Student: The target is an ArsR/SmtB family metalloregulator, a transcription factor from Flavobacteriales: MVKSCIRVYANQAQIDDCKQSIEDVSASVTRISKALNLAGNEVRLKILFLLDKESQMCPCDLSDVLGMTVPAISQHLKKLKEAGIVKYEKIGQTVFYSLAESNSHILNPIFNLLASEKQLAI

The starting nanobody, numbered sequentially along the chain, is: QVQLQESGGGLVQPGGSLRLSCAASGRISSNDYLGWFRQAPGKGREFVASIKWSRDYIDYTDSVKGRFTISRDNAKNTMYLQMNNLKPEDTATYYCARARSRLYYYNEGFWDHWGQGTQVTVSS

Modelled complex:
Amino acid sequence: MVKSCIRVYANQAQIDDCKQSIEDVSASVTRISKALNLAGNEVRLKILFLLDKESQMCPCDLSDVLGMTVPAISQHLKKLKEAGIVKYEKIGQTVFYSLAESNSHILNPIFNLLASEKQLAI
Amino acid sequence: QVQLQESGGGLVQPGGSLRLSCAASGRISSNDYLGWFRQAPGKGREFVASIKWSRDYIDYTDSVKGRFTISRDNAKNTMYLQMNNLKPEDTATYYCARARSRLYYYNEGFWDHWGQGTQVTVSS
Repeated sequence: MVKSCIRVYANQAQIDDCKQSIEDVSASVTRISKALNLAGNEVRLKILFLLDKESQMCPCDLSDVLGMTVPAISQHLKKLKEAGIVKYEKIGQTVFYSLAESNSHILNPIFNLLASEKQLAI
Repeated sequence: QVQLQESGGGLVQPGGSLRLSCAASGRISSNDYLGWFRQAPGKGREFVASIKWSRDYIDYTDSVKGRFTISRDNAKNTMYLQMNNLKPEDTATYYCARARSRLYYYNEGFWDHWGQGTQVTVSS
């Protein structure tokens, strides 16, 4: 590509400082980017909202609430679980999913926003 | 392991107010629900109110809506129940409890830790 960027002045010290700043946050940016990408899907965000509100739910109840098939819900849950955002446990013969605190806390500002919208709708 | 201790019960006249406290010792998870139940003599234990530990997802039984307010102070590891306009039918032992799910069916089995109870008596 032809270099067509025009600028008044290149400050090498400023550029080097910015490069260092990116290096300093790089691991955090990767984790945040992955979580936001997964939560950016409308179905997965609804699943996360329900798990945050209800604390745990089985795939059958998620399927009923969201009007989707159990296999479709399970594919979304698998992606969330592989990213460490949700976990599951078996209680009796039923599998329940819940938020995994270690990786879901990055989404807390979103959950707080959603909870506030529900209260305002009253 | 969490332990729950209620306080604030007592004798009050109809129309009066009381504030119950539920102090937790040990860790309360952000996923946990805390709640209040009550049991009148000769009757079963009934749900009163619940709150999610991490957010203001709150539920009340119909008979207390508009009169009772549940709240929490995460820094003090304490949940509260403000009871206003008390009626004789509110007389009961009040229990706080913790659950891993609010859930769409009401089952005492999902509430896995309970306090010892505090007596509320509403009479003239």

Tutor: Every structure and binding outcome here comes from computation, not experiment.

Student: Is the Ser30→Lys/Tyr104→Arg mutant predicted to bind worse than the starting design, our parent?

Tutor: No, they're comparable, so the parent stays. In CDR1, Lys30 trades serine's hydrogen bonds to target Glu101 for packing. In CDR3, Tyr104 lay against target Met57 and Asp61, hydrogen-bonding to the latter, whereas Arg104 forms a salt bridge with Glu54. The pose shifts, costing binder Asn31 its hydrogen bonds but adding contacts with target Asp52, Ile91 and Phe96, which may compensate.

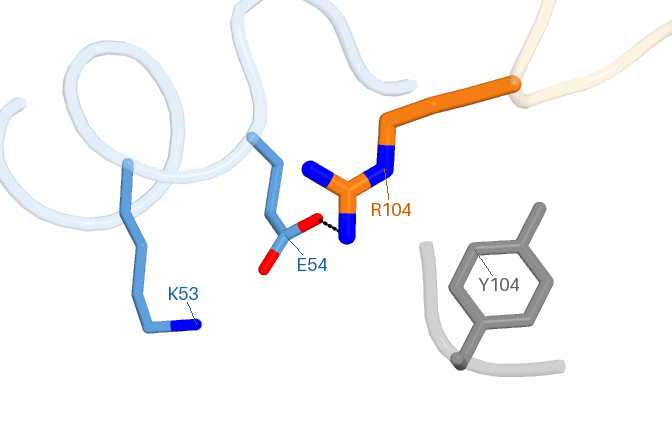
Tyr104→Arg near target Lys53 and Glu54, with the old binder overlaid on the new pose (old side chain gray, new orange, target blue). Only one of the repeated predictions is pictured each time, with dashes for its possible hydrogen bonds; the text follows the consensus of the predictions, so the two can differ.

Student: Does Asn31→Thr enhance predicted binding?

Tutor: No, it reduces it. In CDR1, Asn31 hydrogen-bonds through its backbone to target Ser55 and through its side chain to the backbone of Leu99. The mutant has no reliable pose, but shorter, branched threonine probably cannot reproduce that second bond.

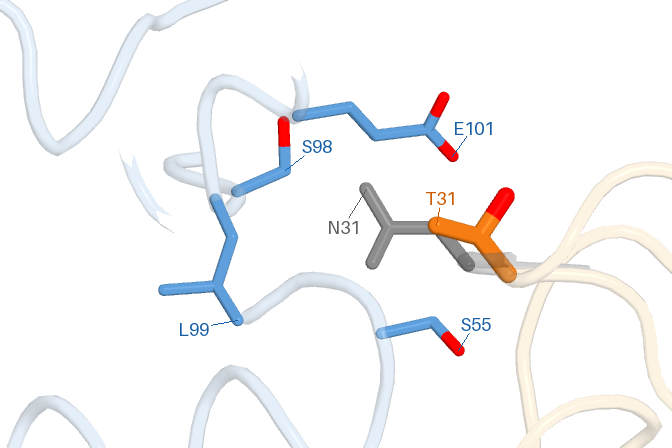
Asn31→Thr with target Ser55, Ser98, Leu99 and Glu101.

Student: Following Arg100→Lys, how does the binder compare with the parent?

Tutor: It is predicted to bind comparably, and is not kept. This CDR3 arginine forms a salt bridge with target Glu89, while lysine only grazes Ser55. The bridge apparently adds little.

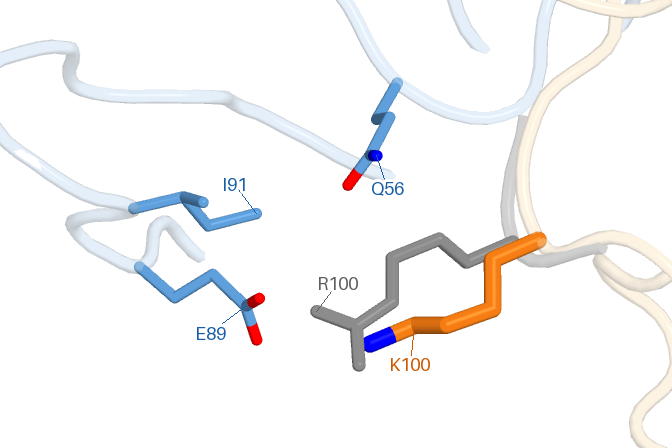
Arg100→Lys with target Gln56, Glu89 and Ile91.

Student: Is Phe110→Leu worse?

Tutor: No, the predictions are similar, and the parent stands. Phe110 in CDR3 just brushes target Gln56 and leucine makes no lasting contact, so there seems little to lose.

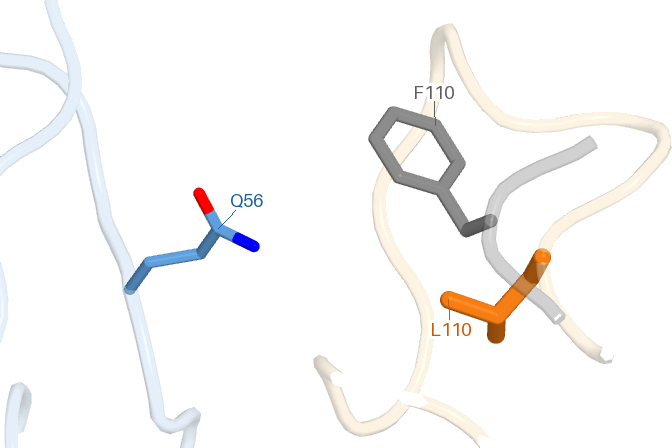
Phe110→Leu with target Gln56.

Student: Does Tyr57→Phe/Leu103→Ile improve binding?

Tutor: No, predicted binding drops, with no dependable pose. Tyr57 in CDR2 rests against target Asp52, Lys53 and Ala115, and the backbone of Leu103 in CDR3 hydrogen-bonds to Glu54. Losing the hydroxyl or branching closer to the backbone could each matter, and this pair cannot separate them.

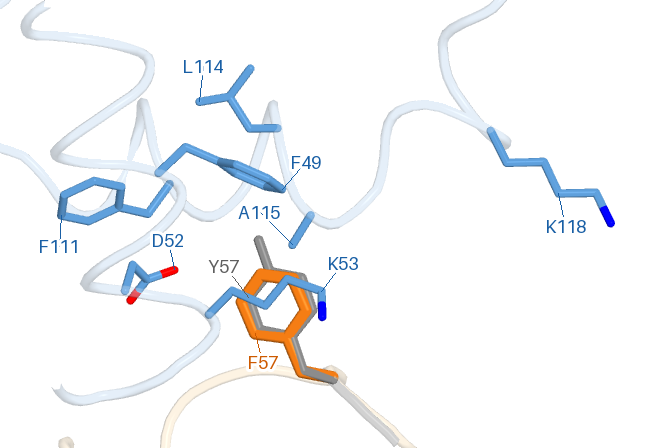
Tyr57→Phe with target Phe49, Asp52, Lys53 and Ala115 among the surrounding residues.

Student: How does Tyr105→Arg compare?

Tutor: It is predicted to bind better and becomes the parent. Neither side chain at this CDR3 position touches the target consistently, so the contacts don't explain the gain.

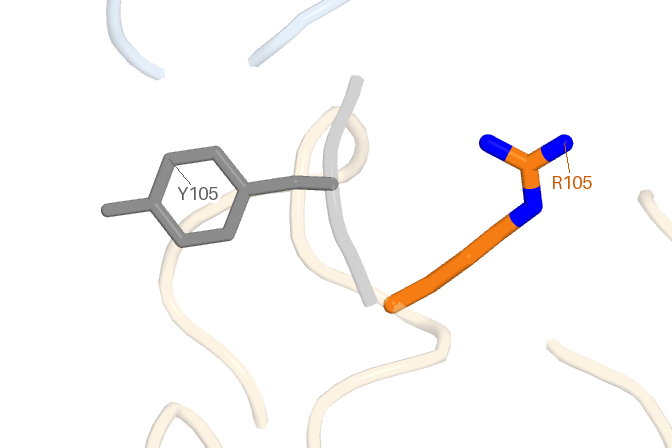
Tyr105→Arg, with the old binder overlaid on the new pose and no target residue close enough to draw.

Student: Is Ser30→His/Arg55→His worse than this parent?

Tutor: Yes, far worse in the prediction, and its pose is uncertain. Ser30 hydrogen-bonds to target Glu101. Arg55 in CDR2 packs against target Asp52, Phe111 and Ala115, forms a salt bridge with Asp52 and hydrogen-bonds to Asn112. Histidine is shorter and mostly neutral, so losing arginine is the likelier cause, though both positions change together.

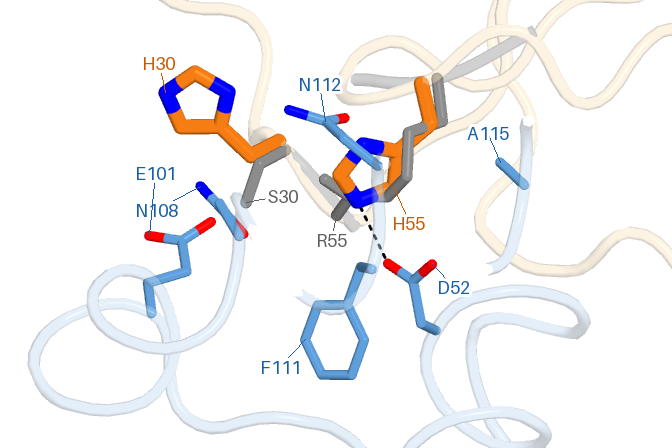
Ser30→His/Arg55→His with target Asp52, Glu101, Asn108, Phe111, Asn112 and Ala115.

Student: Does Ser101→Ala/Tyr106→Glu enhance binding?

Tutor: Yes, predicted binding improves, and both CDR3 substitutions carry forward. Ala101 sits against target Gln56 just as serine does, suggesting the hydroxyl is dispensable. Position 106 has no stable contact either way, and binder Tyr104 stops packing against target Phe96. The contacts offer no reason for the gain, and neither substitution can take sole credit.

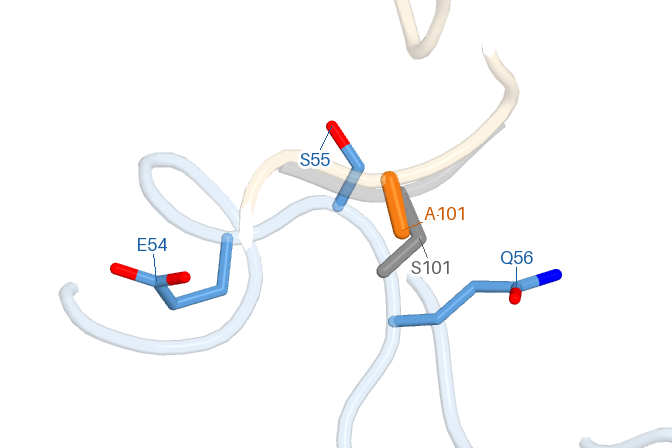
Ser101→Ala with target Glu54, Ser55 and Gln56.

Student: After Arg27→Gly/Leu103→Lys, where does the binder stand?

Tutor: It is expected to bind better, making it the new parent. Gly27 in CDR1 gives up arginine's salt bridge to target Glu101. Leu103 only skims target Glu54 and Asp61 in the preceding parent, while Lys103 forms a salt bridge with Asp61. A positive side chain plausibly suits that acidic patch better than a hydrophobic one, though glycine may contribute too.

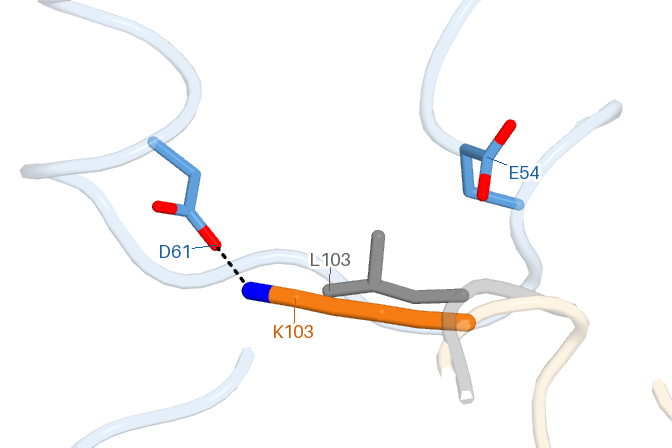
Leu103→Lys with target Glu54 and Asp61.

Student: Is Asp56→Arg worse?

Tutor: Yes, the predicted loss is large. Both residues at this CDR2 position make the same backbone hydrogen bond to target Gln119, so contacts don't account for it. Perhaps a small acidic side chain suits this spot, next to binder Arg55 and near the target helix carrying Lys118.

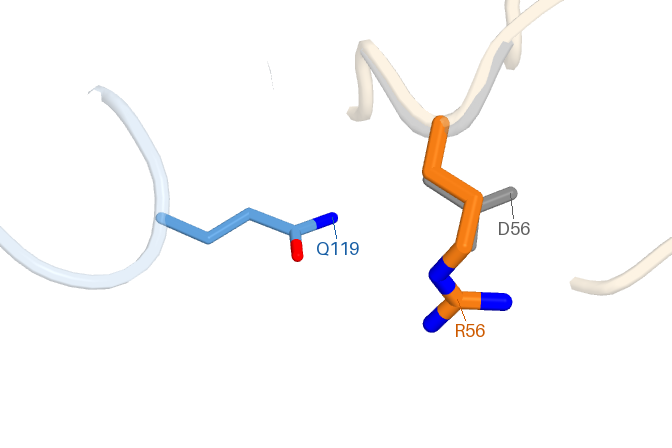
Asp56→Arg with target Gln119.

Student: Does Arg100→Lys enhance binding in the current parent?

Tutor: No, predicted binding is again essentially unaltered, and arginine stays. Lysine loses the bridge to target Glu89 and only lightly touches Ser55 and Gln56, further suggesting that this bridge is optional.

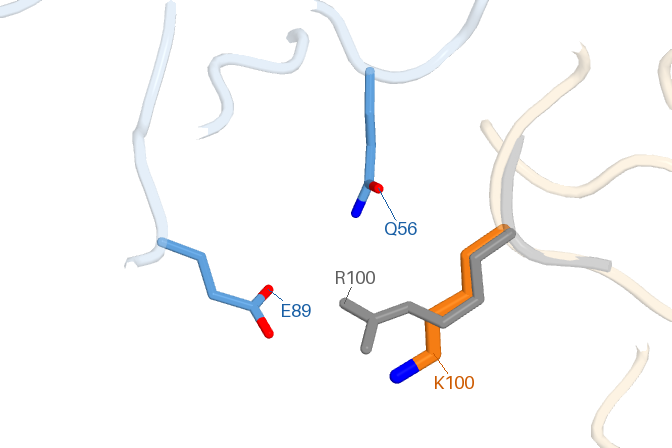
Arg100→Lys with target Gln56 and Glu89.

Student: How does Asp56→His/Arg102→Asn compare?

Tutor: It is predicted to bind much worse. His56 loses the bond to target Gln119. In CDR3, Asn102 keeps the backbone bond and packing with target Glu54, but replaces the salt bridge with a hydrogen bond. It also stops packing against target Lys53, although this removes a like-charge pairing. Binder Asn31 loses its bond to target Leu99 too. Either substitution could be responsible, but both mutants lacking Asp56 fare badly.

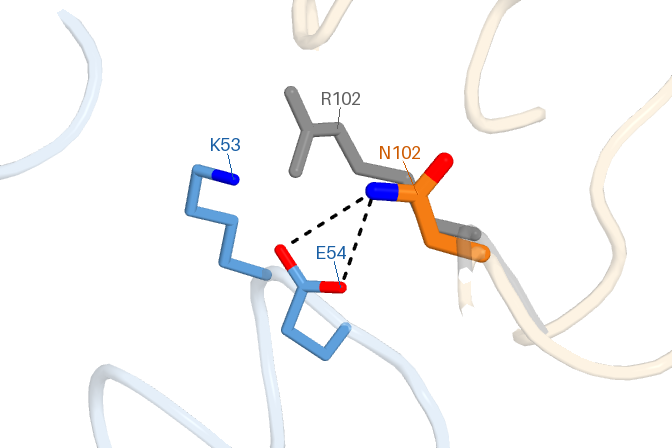
Arg102→Asn with target Lys53 and Glu54.

Student: Is Asn31→Ile worse than the parent?

Tutor: Yes, worse as modelled. Its backbone still bonds to target Ser55, but a hydrocarbon side chain cannot hydrogen-bond to the backbone of Leu99. Together with the threonine result, this suggests that asparagine's amide matters in this pose.

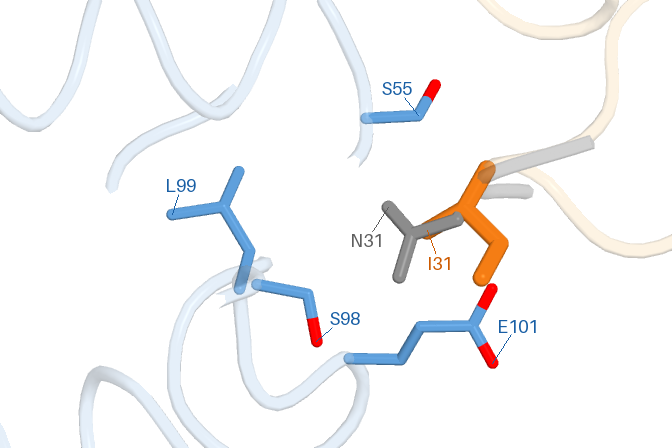
Asn31→Ile with target Ser55, Ser98, Leu99 and Glu101.

Student: Does Asn31→Tyr/Ala101→His enhance binding?

Tutor: No, it sharply reduces predicted binding. Tyr31 keeps the bond to target Ser55, leans on Leu99 and Glu101 and hydrogen-bonds to Ser104, but lacks the bond to Leu99's backbone. His101 still contacts target Gln56, while binder Arg100 loses its bridge to Glu89. Either bulky replacement might disturb the fit despite the new contacts.

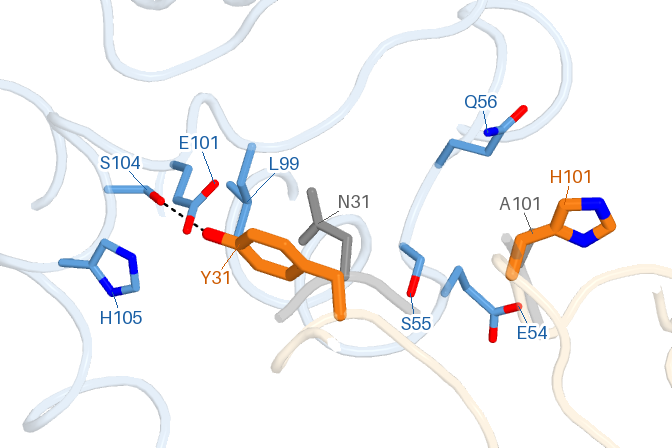
Asn31→Tyr/Ala101→His with target Ser55, Gln56, Leu99, Glu101 and Ser104 among the surrounding residues.

Student: Following Arg55→Ala/Lys103→Thr, how does the binder compare?

Tutor: It is predicted to bind far worse, with no trustworthy pose. Alanine cannot reproduce arginine's network around target Asp52, Phe111, Asn112 and Ala115, and threonine cannot form a salt bridge with Asp61. Two positive charges go at once, so their shares are unknown.

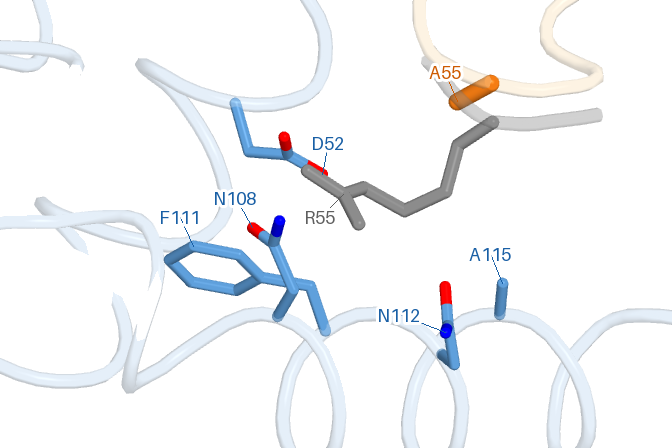
Arg55→Ala with target Asp52, Asn108, Phe111, Asn112 and Ala115.

Student: Which design is best overall?

Tutor: The one carrying Arg27→Gly/Ser101→Ala/Leu103→Lys/Tyr105→Arg/Tyr106→Glu. It is predicted to bind far better than the start, with moderate confidence in its interface: QVQLQESGGGLVQPGGSLRLSCAASGGISSNDYLGWFRQAPGKGREFVASIKWSRDYIDYTDSVKGRFTISRDNAKNTMYLQMNNLKPEDTATYYCARARARKYRENEGFWDHWGQGTQVTVSS

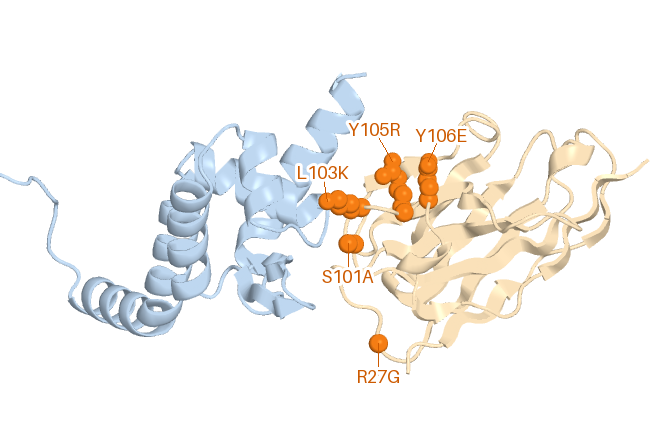
The final complex, with the target pale blue, the binder pale orange and the changed side chains as orange spheres.

Student: What does this target want from a binder?

Tutor: The predictions favor long, positive side chains facing its acidic residues: binder Arg55 at target Asp52, Arg102 at Glu54 and Lys103 at Asp61. Binder Lys52, Tyr33 and Tyr57 add hydrogen bonds or packing around target Asp52 and Lys53. Support for Arg55, Tyr57, Arg102 and Lys103 comes from paired substitutions, so their individual worth is uncertain.

The predictions also favor Asn31 for its bond to the backbone of target Leu99, Asp56 beside target Gln119, and perhaps a small residue at binder position 101. Binder positions 100 and 110 tolerate conservative changes, and Arg105 helps without a visible contact. They disfavor replacing Asn31, shortening Arg55 and adding positive charge indiscriminately, as Asp56→Arg shows.